Changes to a nanobody directed at a HicB family antitoxin

A tryptophan on a helix is the bulkiest residue of the site examined here, on a bacterial HicB family antitoxin. The site combines that helix with a strand and an adjoining loop. All structures and binding changes are computed, and none is confirmed by measurement.

Target sequence: MMKYKGYVGHVQYDDEAKIFHGEVLGLRDIITFQGTSVDELEQSFQDSVNDYLKWCKERGEAPEKTLSGTFNLRIPPELHAKLAFQAKTEGVSLNAYVTDLLRAS

Starting nanobody: QVQLVESGGGPVEAGGSLRLSCAASGRNVSTYNMAWFRQAPGKEREFLSVLLANADTASIADSVKGRFTMSRDPAKITVYLQMNGLKPEDTAVYYCAAVRPRKPQILTPPSTYDDWGQGTQVTVSS

Backbone model:
């Protein structure tokens, strides 16, 4: 996943056009980019983010934040206790333990 | 350039469903990003959905997510907008639009699109 100014880009190969297509994730606006090499793709991604920020400024709107990696989760108290106990047993923080579980999913 | 012709509009009662079609013709139609917009009286054109030339699944505006879906025929020359649970506020002229992919491209603004259909009227009665 590509990252620039807090935004994340996802890339997919287009076999028919022989090009890589990209999309900036997590926004209501649909922002795309493309390239045929790593350098071109990276530049295109950065340009797409800069164009989005410029467009927001011209409209007088605050740009949406992409996913920060932080969110609030409400879970049953007994599940919370189970996860906390398991994290302690393994010698890691609750956050690290839950992150490993999500990574495996 | 492509030519776009919408069809399938008309009167419908609240809670009902309609399926709009947009037939595209011209050179390399299958390489275009295709979108649906609507314009209610006195308002600006509103983005509803886009199906990228290289995608199988459309992106849908939050305002209609869960009620509207966009699809494309296998030949990639006709796109559809399935509208369910219609409300009086959905009353508008519905437009099909097309643009070739560029780098970079913001696909939400109407100004991004080069080719437009003439529109089809959808009127939802309460």

Numbering is sequential along each chain, with no antibody scheme applied. Changes always refer to the binder. In the starting model, its CDR3 runs along the target strand, with binder Q105 and L107 forming backbone hydrogen bonds to target T32 and I30.

For the first trial, L52M, N54S and L107I, predicted binding is lower than at the start. The original residues touch target T32, H21 and I30/T32, respectively. Isoleucine moves the side-chain branch nearer the backbone, but the variant cannot be placed reliably, so the cause is unresolved.

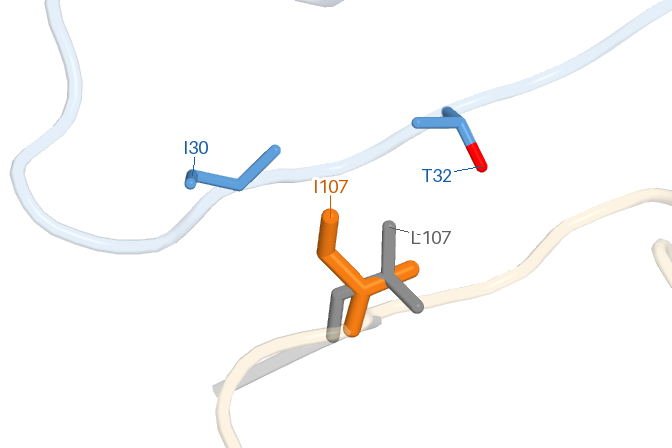
L107I beside target I30 and T32, with the old side chain gray, the new one orange and target residues blue. Here and below, any dashes link polar atoms that lie close in one sampled model; the description keeps to bonds found in a majority of the models.

Examined next, N54D with P109V gives a predicted loss against the starting design. The changes add a charge beside target H21 and remove the rigid ring lying against target W55. The new contacts are too uncertain to read.

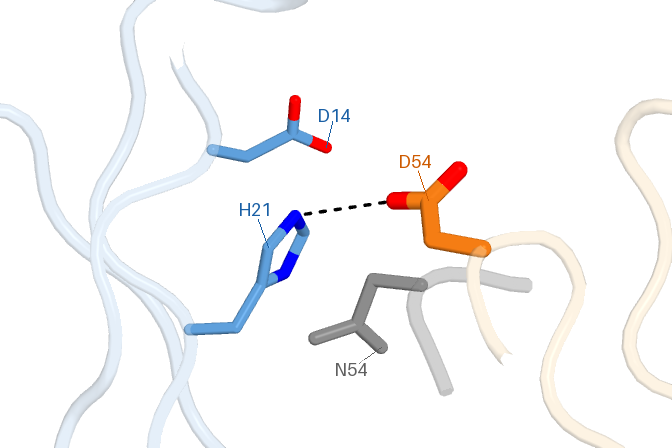
N54D with target D14 and H21.

Think of P104E, I106V and L107F as a predicted downgrade. Binder P104 rests on target D47 and S48, where glutamate might be repelled, and valine shortens a side chain touching target I31, Y52 and W55. No dependable model emerges to test either idea.

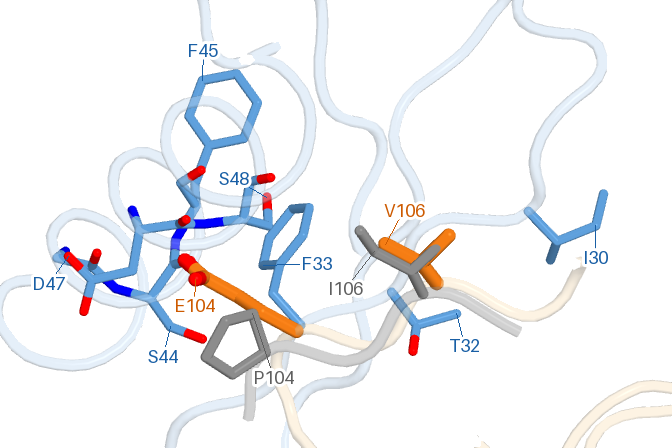
P104E and I106V laid onto the earlier design's pose, with target residues including D47 and S48.

In the R102Y and L107I variant, predicted recognition is poorer. Binder R102 only grazes target T32 and Q34, whereas L107 sits directly on the strand. The variant's position is uncertain, and neither change can be singled out.

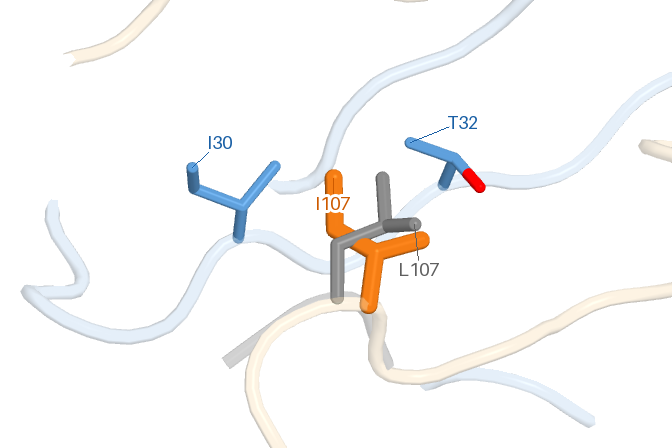
L107I with target I30 and T32.

For S59A, L107W and T108I, computed binding is lower, without a well-defined complex. Binder S59 and L107 both touch target I30, and tryptophan needs much more room there. Isoleucine also lacks the hydroxyl with which binder T108 can hydrogen-bond to target D29.

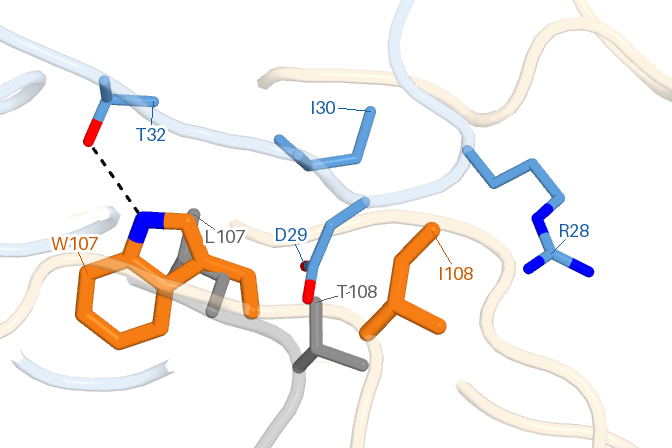
T108I and L107W with target R28, D29, I30 and T32.

Testing V50I, L107I and P109S yields a predicted loss. Two changes reshape the hydrophobic cover over target I30, and the third puts a small polar residue where proline meets target W55. The modelled arrangement is again unreliable.

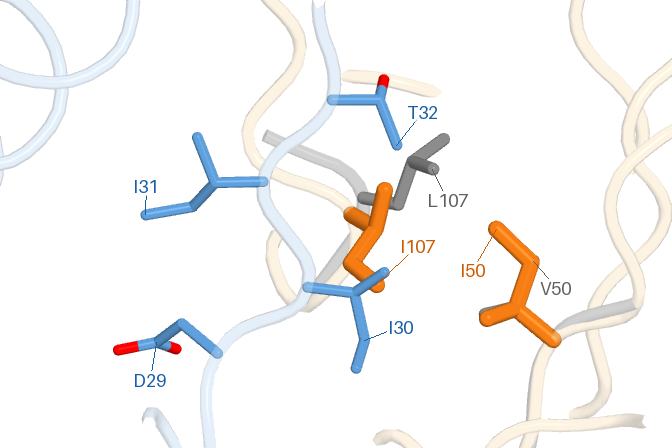
L107I and V50I laid onto the earlier design's pose, with target D29, I30, I31 and T32.

Think of R102K with P109R as a predicted upgrade, and both are carried forward. Binder K102 only brushes the strand, while R109 keeps the contact with target W55. Arginine's long, flat-ended side chain may suit an indole ring, though the pair shares the credit. Binder T108 trades a hydrogen bond to the backbone of target I30 for packing against that residue.

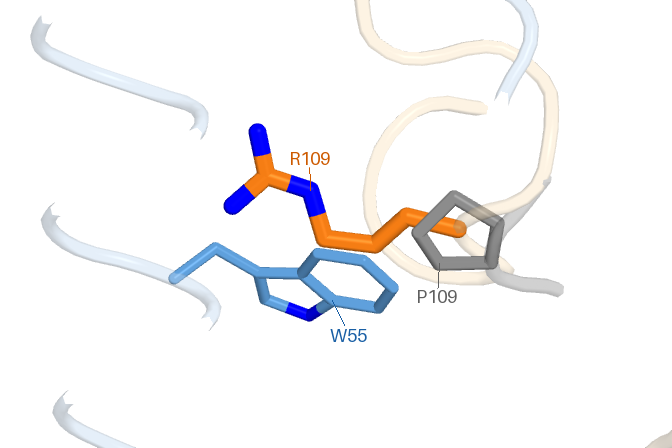
P109R with target W55.

In the I106N and R109L variant, predicted recognition matches the best design so far, and neither change is kept. Binder N106 gives up target D51 and Y52 but hydrogen-bonds to target D29, which loses its bond to binder T108. Leucine still meets target W55, suggesting that position 109 does not require a charge.

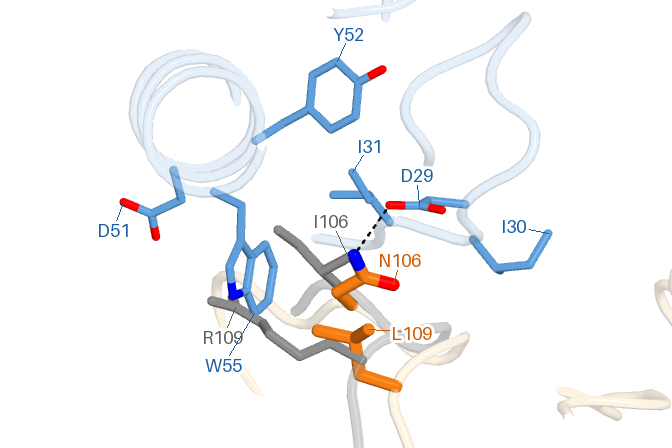
I106N and R109L with target residues including D29, Y52 and W55.

For Q105R, L107Y and R109H, predicted binding is much lower. Both residues that pair with target T32 and I30 become larger, and the residue against target W55 becomes shorter. Crowding of the strand is possible, but no trustworthy structure shows it.

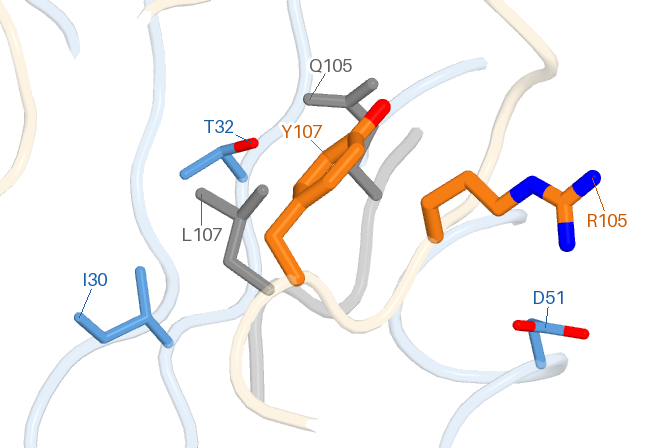
Q105R and L107Y with target I30, T32 and D51.

The variant combining V50T, Q105A and I106P shows a large predicted loss, with no settled placement. Binder V50 is only marginally in contact with target I30. Proline replaces the isoleucine against target I31, D51 and Y52, and might distort the backbone between the two strand-pairing residues.

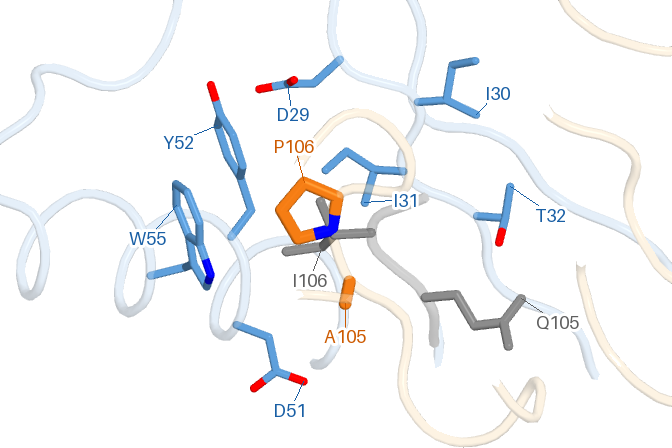
I106P and Q105A with target residues including I31, T32 and Y52.

Think of L52K, N54G and P104A as a large predicted upgrade, and all three are carried forward. Binder K52 exchanges leucine's contact with target T32 for a salt bridge to target E23, while G54 leaves target H21. Binder A104 still rests on target D47 and S48. Binder K103 gains a backbone hydrogen bond to target Q34, and T108 regains its bond to the backbone of target I30, although binder S59 loses touch with I30. Removing proline may let the strand pairing extend, but no change is isolated.

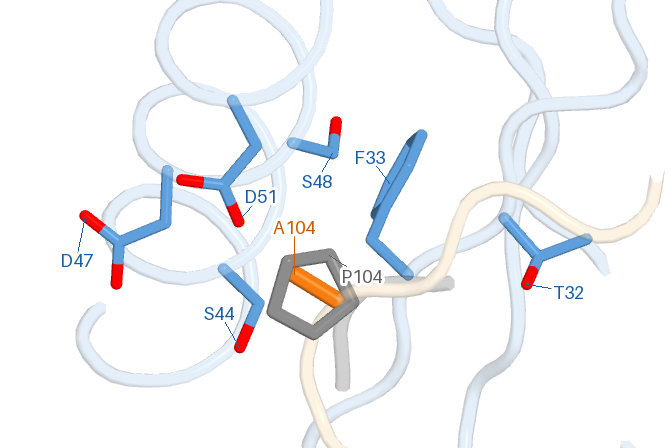
P104A with target residues including F33, D47 and S48.

In the K103R and Q105Y variant, predicted recognition is much poorer. Both backbone bonds survive, and binder R103 moves from target E40 to S44 and a salt bridge with D47. Binder Y105 leans on target T32, and binder E44 pairs with target R59. However, binder A104 loses target D47 and I106 loses target W55, which may matter more than the additions.

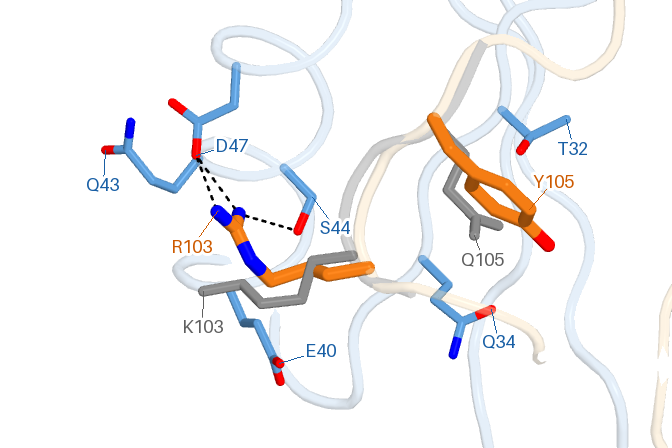
K103R and Q105Y with target residues including T32, E40, S44 and D47.

For K103Y, I106L and L107I, computed binding is much lower. Binder Y103 leaves target E40 and hydrogen-bonds to S44 and D47, and binder A104 again loses target D47. Binder L106 swaps target D51 for D29, while I107 preserves leucine's contacts. Binder R109 gains salt bridges to target D29 and E61 but approaches the like-charged target R59. A bulky residue at 103 may displace its neighbour, though other changes accompany it.

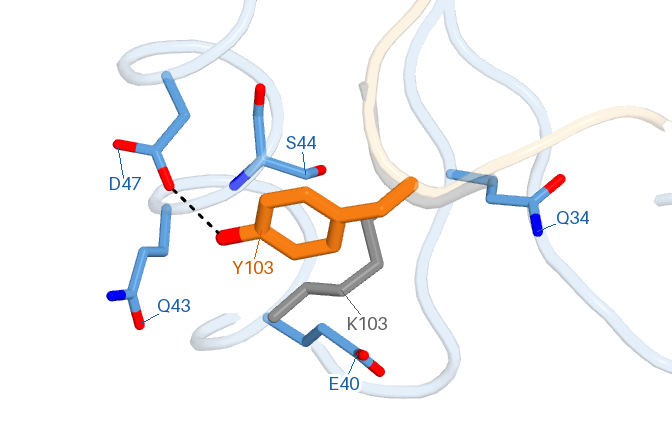
K103Y with target Q34, E40, Q43, S44 and D47.

Examining V29L with A58P gives predicted parity with the best design so far, and neither is retained. These CDR1 and CDR2 positions have no lasting target contact before or after, consistent with the result.

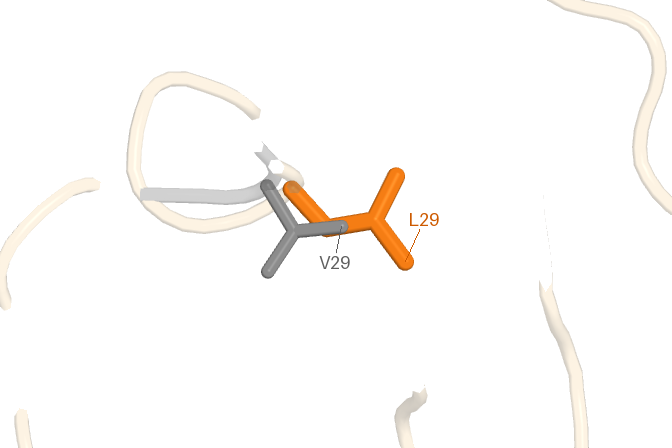
V29L, with no target residue close enough to draw.

Think of K102R, K103M and L107V as a large predicted downgrade. Position 102 stays peripheral, and binder M103 keeps the bond to target Q34 while touching E40 and S44. The shorter V107 still pairs with target I30 but no longer reaches T32. That lost cover may contribute, although the contacts hardly explain the size of the drop.

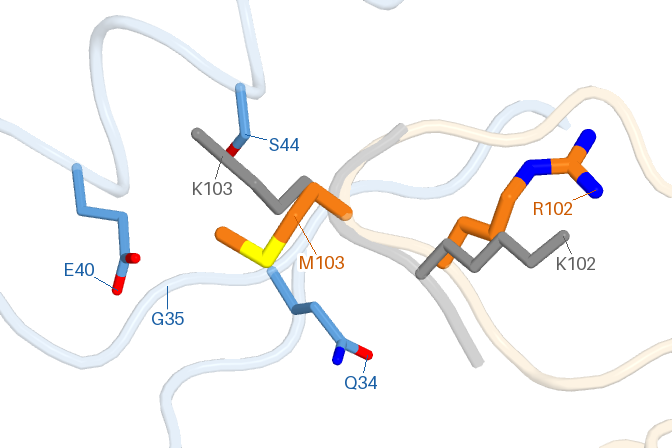
K103M and K102R with target Q34, G35, E40 and S44.

In the K103L and Q105L variant, predicted recognition is intact but no better, so the changes are dropped. The backbone bonds to target Q34 and T32 persist, and binder L103 still touches target E40. This suggests that neither lysine's charge nor glutamine's amide is essential.

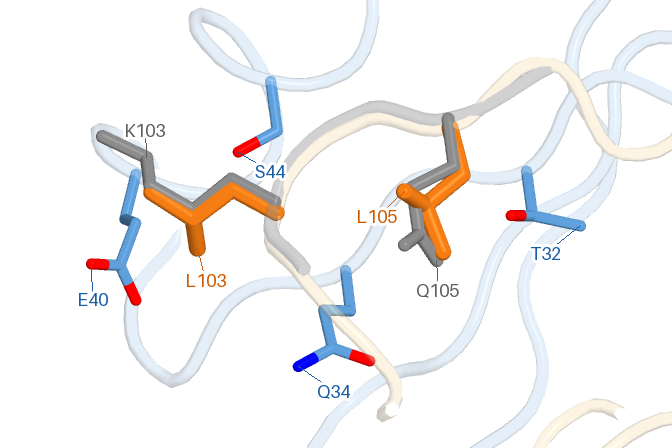
K103L and Q105L with target T32, Q34, E40 and S44.

For N28D and R100K, predicted binding is steady, and the best design so far stands. Neither position holds a consistent target contact with either side chain.

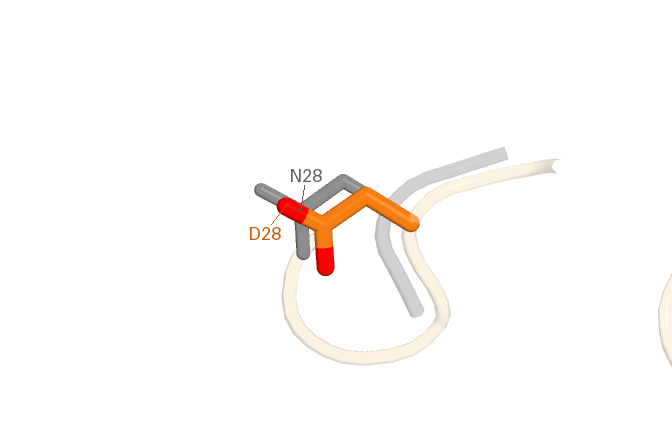
N28D, with no target residue close enough to draw.

Testing P101I with K103E gives a large predicted loss. Binder I101 only skims target H21 and Q34. Binder E103 keeps the backbone bond to target Q34 but loses contact with E40. Repulsion from the acidic helix is plausible, as is a cost from removing the proline.

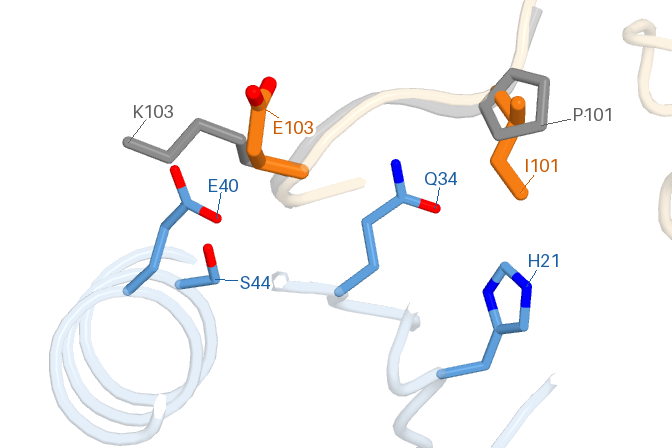
K103E and P101I with target H21, Q34, E40 and S44.

The best design overall carries L52K, N54G, R102K, P104A and P109R. Its interface is modelled with confidence, and its predicted binding is far better than at the start.

Final nanobody: QVQLVESGGGPVEAGGSLRLSCAASGRNVSTYNMAWFRQAPGKEREFLSVLKAGADTASIADSVKGRFTMSRDPAKITVYLQMNGLKPEDTAVYYCAAVRPKKAQILTRPSTYDDWGQGTQVTVSS

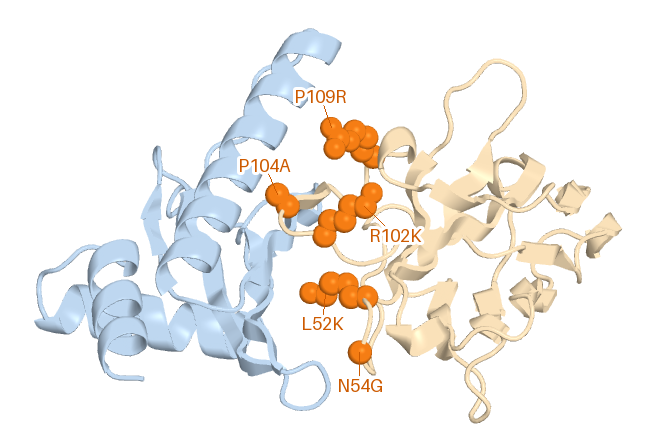
The final complex, with the target pale blue, the binder pale orange and side chains differing from the start as orange spheres.

The predictions favor a CDR3 whose backbone pairs with target Q34, T32 and I30 through binder positions 103, 105 and 107. Lysine and glutamine serve at 103 and 105, as does a pair of leucines. Leucine is favored at 107, covering target I30 and T32, with binder F47 also against I30. Every variant replacing L107 fares worse, though always alongside other changes.

Around this core, the models favor a small alanine at 104 against target D47 and S48, isoleucine at 106 against target I31, Y52 and W55, and threonine at 108 to hydrogen-bond with target D29. Arginine at 109 lies on target W55, and lysine at 52 complements target E23. Asparagine at 106 with leucine at 109 is tolerated. On the evidence of combined changes, the predictions argue against acidic or bulky residues at 103, aromatics at 105 or 107, proline at 106, and new polar contacts gained at the expense of existing packing.